# Antibody variants against a halobacterial cupin

The target is a cupin type-2 domain-containing protein from Halobacteria.

Target sequence: MGYRAVDVDSVEPEPDRPCECRKLSDPGELDAAAINRFRAAPGEQLPLAYHYHETQQEAFYVLDGTLAVETPDRTYEVPADDLFVVDPESPQRAYNPEDADAPVTVLAIGTPPAAGDAVAYDPDDE

Starting Fv, with its heavy (HC) and light (LC) chains each numbered sequentially: VH: EVQLVESGGGLVQPGRSLRLSCTASGFIFRRFWMSWVRQAPGKGLEWVAEIKRKSENYHTEYAESVKGRFTISRDDSKSIVYLQMNSLRTEDTALYYCTRYKLSVSPFLTQPATFLDVWGKGTTVTVSS VL: DIQMTQSPSSVSASVGDRVTITCRASQSIGNWLNWYQQKPGKAPKLLIYAASSLYSGVPSRFSGSGSGTDFTLTISSLQPEDFASYFCQQSYSSPLTFGGGTKVEME

Folding the sequences together gives this model.
Amino acid sequence: MGYRAVDVDSVEPEPDRPCECRKLSDPGELDAAAINRFRAAPGEQLPLAYHYHETQQEAFYVLDGTLAVETPDRTYEVPADDLFVVDPESPQRAYNPEDADAPVTVLAIGTPPAAGDAVAYDPDDE
Amino acid sequence: EVQLVESGGGLVQPGRSLRLSCTASGFIFRRFWMSWVRQAPGKGLEWVAEIKRKSENYHTEYAESVKGRFTISRDDSKSIVYLQMNSLRTEDTALYYCTRYKLSVSPFLTQPATFLDVWGKGTTVTVSS
Amino acid sequence: DIQMTQSPSSVSASVGDRVTITCRASQSIGNWLNWYQQKPGKAPKLLIYAASSLYSGVPSRFSGSGSGTDFTLTISSLQPEDFASYFCQQSYSSPLTFGGGTKVEME
């Protein structure tokens, strides 16, 4: 039995990411899911690369701004207060377009937590 | 279930050729790089060769000890990777493992990583007079 | 070629012991360092990639640290299934090279 509150602003951003990323699961001792808060300026992307997860289901809840998500079929636009869900084996790249007028802030949730689960994707391999 | 199954090993004389095959199942083969690693009896691991994906023009790399003699190739339609071994020498005697070579962009990483995450059981090549 | 030097070559330990294995690269490889476990008669299994990232399904008693030229694999409390050989491997540049291995055996 236990409870933990995490002050997100006190969590150090991850170094060398394509946009601001705060990893929240470790500070909260949350083992069941990966939870990250991203903030992407126009032109920035959330992931390191266009990718898919082998087993993880991922969801993006948009806190502010509009999130673009590139997929093989189309690019989705996800406004604030909407949820975007990505199933395993589904390539995607979430980003903020260069012509956006504001940053996008996103809460990303992945279950199970992925360690080595993300695979770089290139449409030319299809 | 992700699996790699090697075949084609055997006993051959020095100077002869042998072709190893590795059949992949349980994953989307065309999306991964592939590699061969060998282990001589009682010895450590030696990387032999790798082959990348269509998007990297199937680029290959080889250990210096096998360059010019071995050729790695793949058939994405059959999910098979091959190792053609020519001009075999006694020092090529080893257990040959097929490996899946992953380019990972995990959210835990600050930069991409590469590693050999799936290994077959191996096929034995013995080069002896 | 980048040489990978492991030490010790073998360790005698008991269940519950903390075991530390080191790996040194002949040049800086950043964090492009992987660790593998191999039991007798079996294929290697990936434990750790990118120096410190734990591969899926690997028990949390395994951890990796280091960057540049000096790297460490630690088993915090040795279990009976951990008696095996361990290999480091650099993925910084071709040819990919492995350390000579460390055998962890029962005392």

All structures and binding effects here were predicted by computation, and none was measured.

## CDR-H1 and the target's C-terminus

The first candidate carried HC R31M. The arginine had rested against target Y52 and Y121 and formed a salt bridge with target E126. Predicted binding was far weaker, so the starting design stayed. The variant could not be placed on the target with confidence, which left its contacts unknown. Methionine is long but uncharged, so loss of the salt bridge was a plausible cause.

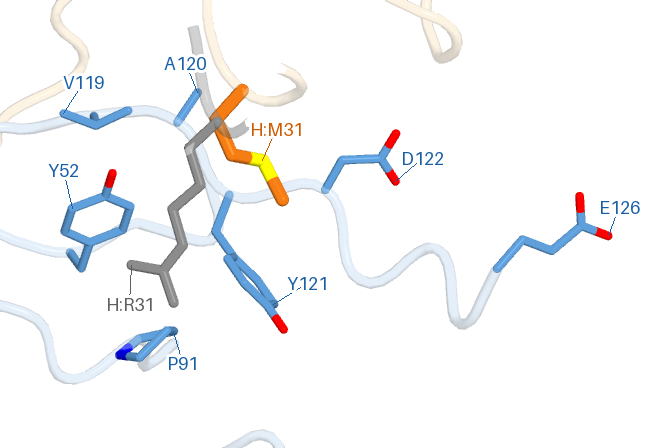
HC R31M near target Y52, Y121 and E126, with the old side chain gray, the new one orange and the target blue. Dashes in these pictures mark polar contacts in a single prediction; the text follows the consensus of the predictions, so the two can differ.

## CDR-H3 and the neighbouring LC framework

Next came HC S104N with HC T110S. HC S104 had hydrogen-bonded to the backbone of target A118, while HC T110 only grazed target P15, D16 and L48. The pair ranked higher and became the best design so far. HC N104 kept the backbone bond and also lay against target G116, and HC S110 hydrogen-bonded to target E14 and K23. Among other shifts, HC F108 gained contact with target N36 and Q56, and HC V105 lost a backbone bond to target A118. The added polar contacts may have helped, but neither edit could be credited alone.

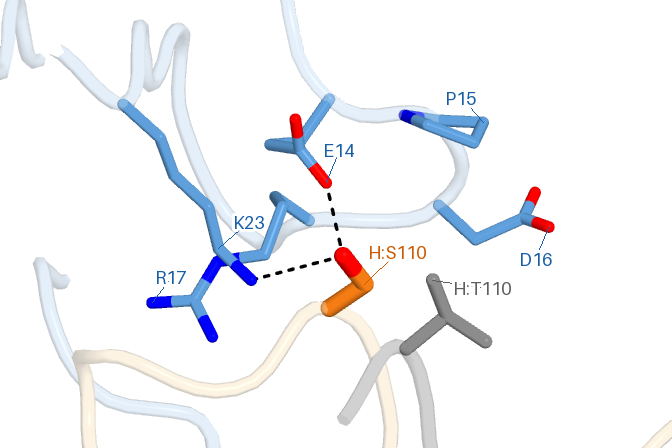
HC T110S beside target E14, P15, D16, R17 and K23.

LC Y49F removed the hydroxyl from a framework tyrosine that sat against target A115 and G116 and hydrogen-bonded to the latter's backbone. Predicted affinity rose, and the edit was kept. Phenylalanine preserved the packing without the hydrogen bond. That suggested the bond was dispensable, although the contacts did not explain the gain.

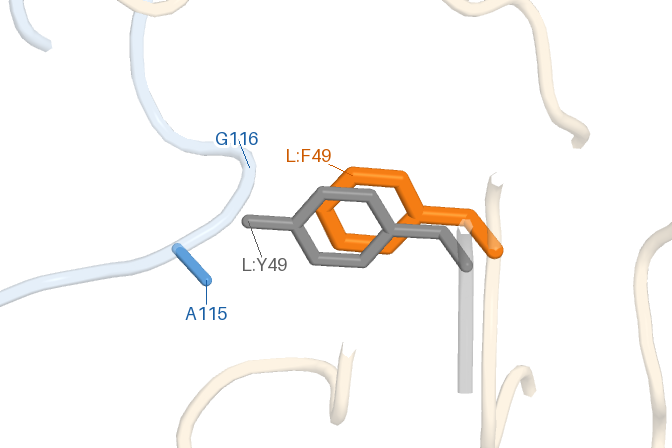
LC Y49F beside target A115 and G116.

HC R100H replaced an arginine that formed a salt bridge with target E54. This candidate ranked lower and was set aside. Histidine made no lasting contact with the target, probably because it is shorter than arginine and mostly uncharged at neutral pH.

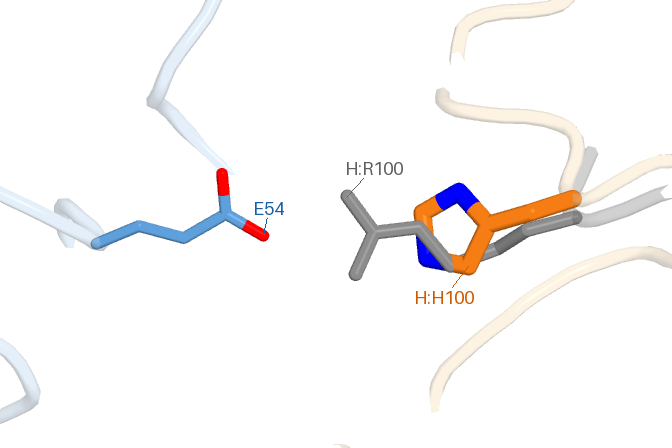
HC R100H with target E54.

HC S106D changed a serine that only brushed target R17, L48 and A118. The result was a large predicted gain, and the edit was carried forward. Aspartate settled against target A115 and G116 and hydrogen-bonded to the backbone of target G116, D117 and A118. Nearby, HC V105 gained contact with target L48, and HC F108 met target A115 while losing target A34, N36 and a hydrogen bond to K23. A carboxylate can accept hydrogen bonds from successive backbone NH groups, which likely anchored this target loop.

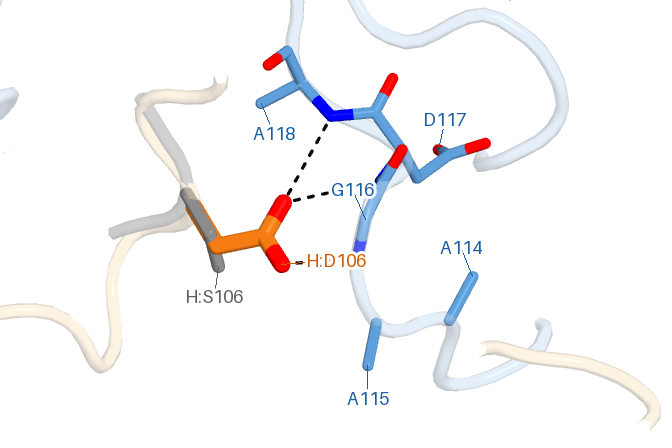
HC S106D along the target stretch from A114 to A118.

LC F49Y put the hydroxyl back on the ring lying against target A115 and G116. Predicted binding was about the same, and phenylalanine stayed. Tyrosine recovered its bond to the target G116 backbone, and LC S56 gained one to the target A115 backbone. In neither comparison did the hydroxyl offer an advantage, perhaps because its bond did no more than repay the cost of shedding water.

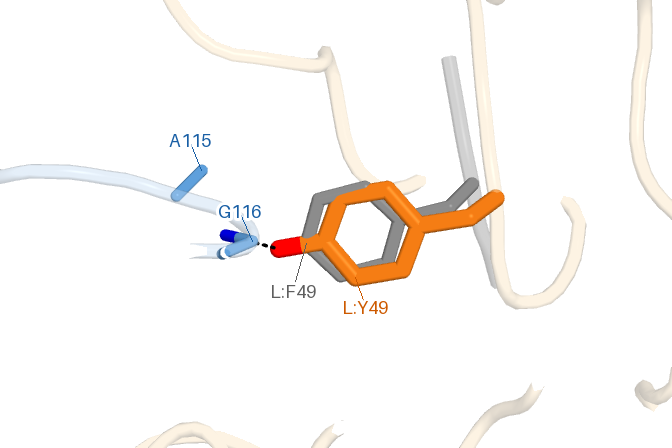
LC F49Y next to target A115 and G116.

HC D106W exchanged the aspartate bonded to the target backbone from G116 to A118 for a bulky aromatic residue. Predicted affinity fell sharply, so aspartate was retained. Tryptophan packed only against target A115 and made none of those bonds, and HC V105 lost contact with target L48. Taken with the serine result, this suggested that the site rewards a compact hydrogen-bond acceptor able to reach along the backbone.

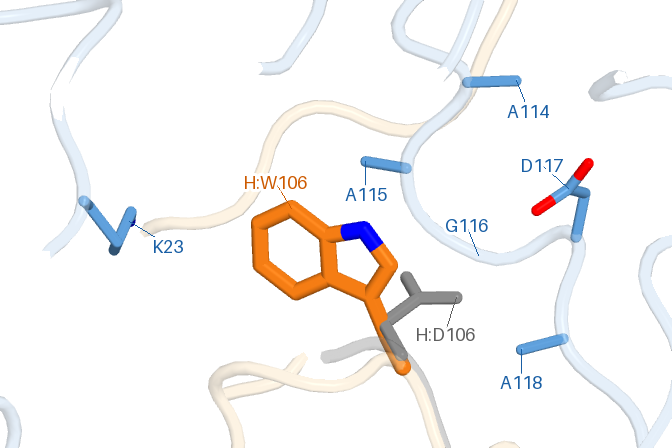
HC D106W with target K23 and the stretch from A114 to A118.

## Contacts from CDR-H1, CDR-L2 and CDR-H3

One candidate combined HC R31K with LC S56Y. The arginine had contacted target Y52, Y121 and E126, while the serine touched target A114 and shared a backbone hydrogen bond with target A115. The combination ranked far lower, and neither edit was kept. Lysine held on to target Y52 and the E126 salt bridge but lost Y121. The new tyrosine kept the serine's contacts and added target P112 and P113. Elsewhere, HC S110 traded a bond to the target P15 backbone for contact with target D16. Losing target Y121 may have been costly, but this candidate could not separate the two edits.

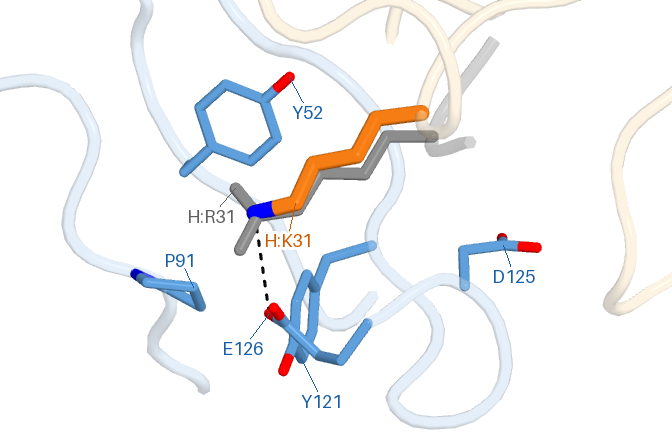
HC R31K among target Y52, P91, Y121, D125 and E126.

HC F108G removed a ring that leaned on target K23 and A115. Predicted binding was stronger, making this the best design so far. Glycine made only glancing contact with target E14, R17 and K23, so new contacts did not account for the gain. It may have let the loop bend more comfortably, or relieved an awkward fit of the ring.

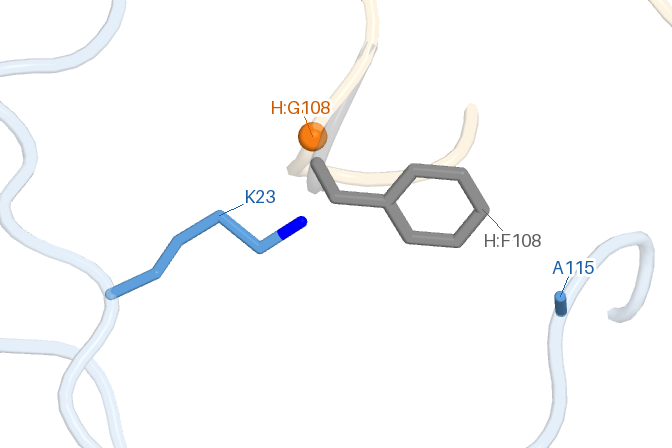
HC F108G near target K23 and A115.

LC Y55L replaced a tyrosine resting on target G116. The ranking hardly moved, and tyrosine remained. Leucine only skimmed target A115 and G116, and HC F115 also lost its contact with target G116. This packing apparently contributed little.

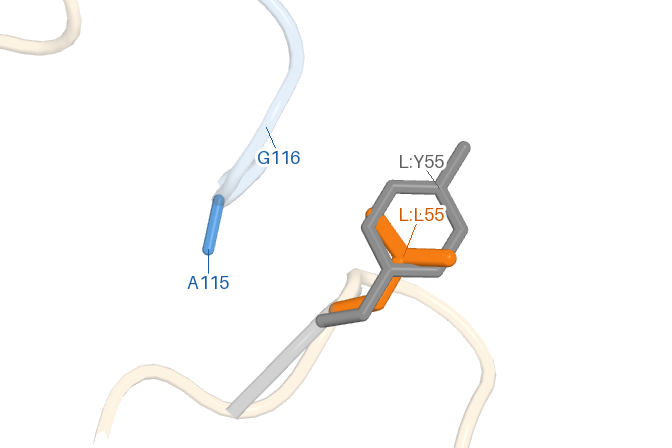
LC Y55L beside target A115 and G116.

HC R100Y was paired with LC L54H. The arginine had formed the salt bridge to target E54, whereas the leucine scarcely reached target A115. A large predicted loss followed, and both edits were dropped. HC Y100 found no stable target contact, and LC H54 stayed as peripheral as the leucine. Among other changes, hydrogen bonds from HC P107 to target R17 and from HC S110 to target P15 disappeared. Loss of the salt bridge would fit both this result and HC R100H, though a contribution from the LC edit could not be excluded.

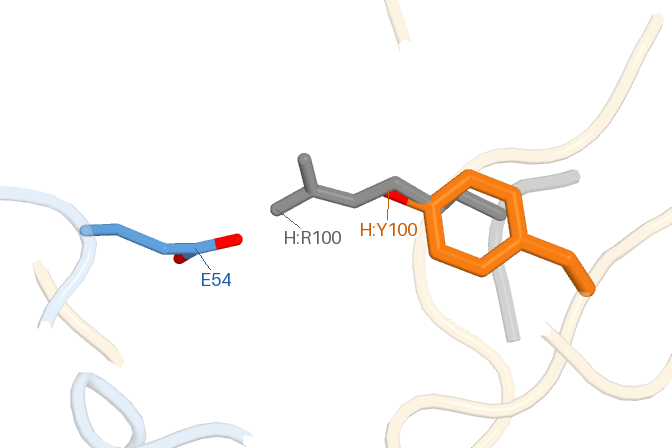
HC R100Y with target E54.

## HC contacts around target E89, A120 and Y121

HC I28T altered a CDR-H1 residue at the fringe of the interface, in faint contact with target E89. Predicted affinity was essentially unchanged, and isoleucine stayed. Threonine touched the same residue just as lightly, so the difference in polarity probably had little to act on.

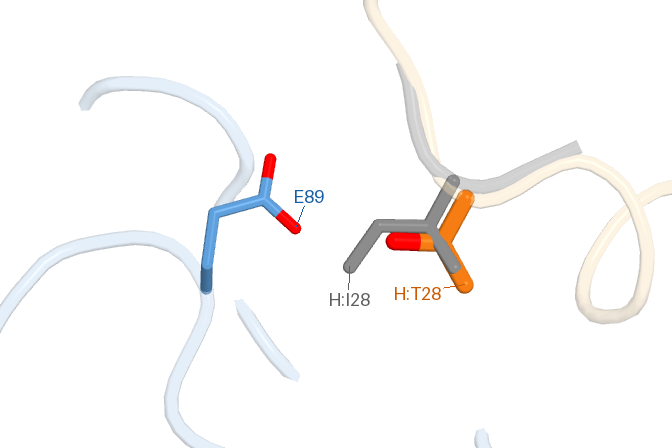
HC I28T near target E89.

HC R31K was then made alone, replacing the arginine that lay against target Y52 and Y121 and paired with target E126. It ranked far below the best design so far and was discarded. Again lysine kept the salt bridge and target Y52 but lost target Y121. Positive charge therefore seemed insufficient. Arginine's flat guanidinium group can pack against aromatic rings while pairing with an acid, a combination that would explain why neither lysine nor methionine substituted for it.

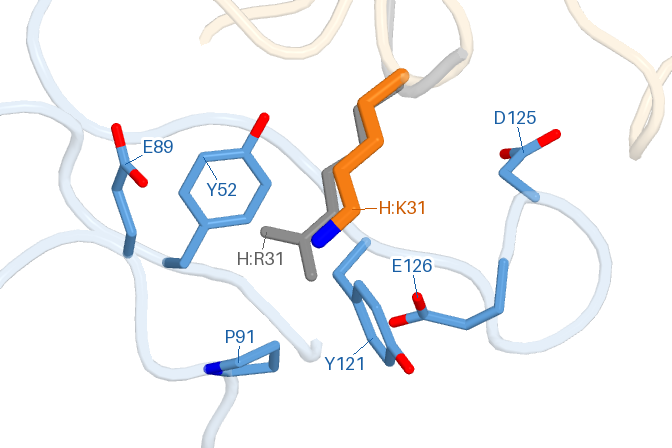
HC R31K with target Y52, E89, Y121 and E126.

HC L103V shortened a CDR-H3 residue that touched target A120 and shared a backbone hydrogen bond with it. There was no clear predicted gain or loss, and leucine was retained. Valine preserved both interactions, although HC P107 lost its bond to target R17. The tolerance likely arose because either hydrophobic side chain could meet the alanine while the main chain supplied the hydrogen bond.

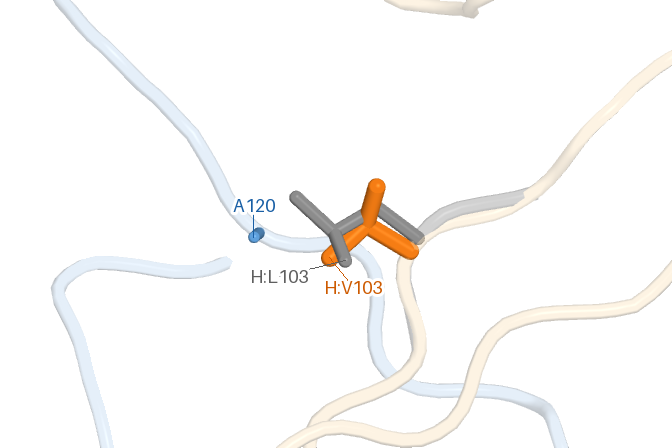
HC L103V against target A120.

## The whole interface

The best design overall carried HC S104N, S106D, F108G and T110S, together with LC Y49F. It ranked far higher than the start, and its interface was predicted with confidence.

Final sequence: VH: EVQLVESGGGLVQPGRSLRLSCTASGFIFRRFWMSWVRQAPGKGLEWVAEIKRKSENYHTEYAESVKGRFTISRDDSKSIVYLQMNSLRTEDTALYYCTRYKLNVDPGLSQPATFLDVWGKGTTVTVSS VL: DIQMTQSPSSVSASVGDRVTITCRASQSIGNWLNWYQQKPGKAPKLLIFAASSLYSGVPSRFSGSGSGTDFTLTISSLQPEDFASYFCQQSYSSPLTFGGGTKVEME

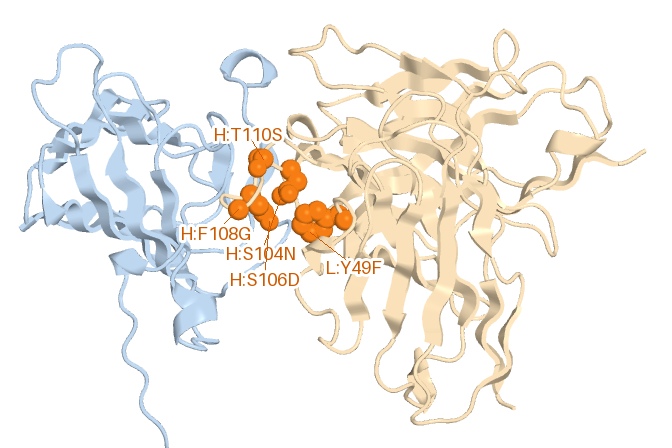
The final complex, with the target pale blue, the binder pale orange and the side chains that differ from the start as orange spheres.

The predictions favor a binder that meets the target's acidic residues with positive charge. Arginine is preferred at HC 31, against target Y52, Y121 and E126, and at HC 100, opposite target E54. HC R30, R53 and K102 also formed modelled salt bridges, to target E126, D125 and E54 respectively, but were never varied.

Along the target stretch from A114 to A120, the predictions favor hydrogen bonds to the backbone, above all from aspartate at HC 106. Either leucine or valine suits HC 103, and the ring at LC 49 needs no hydroxyl. Glycine is preferred to phenylalanine at HC 108, while asparagine at HC 104 and serine at HC 110 are supported only as a pair. HC 28 and LC 55 each tolerated the replacement tried. For strong predicted binding, avoid tryptophan at HC 106, loss of the salt bridge at HC 100, and replacement of the arginine at HC 31, even by lysine.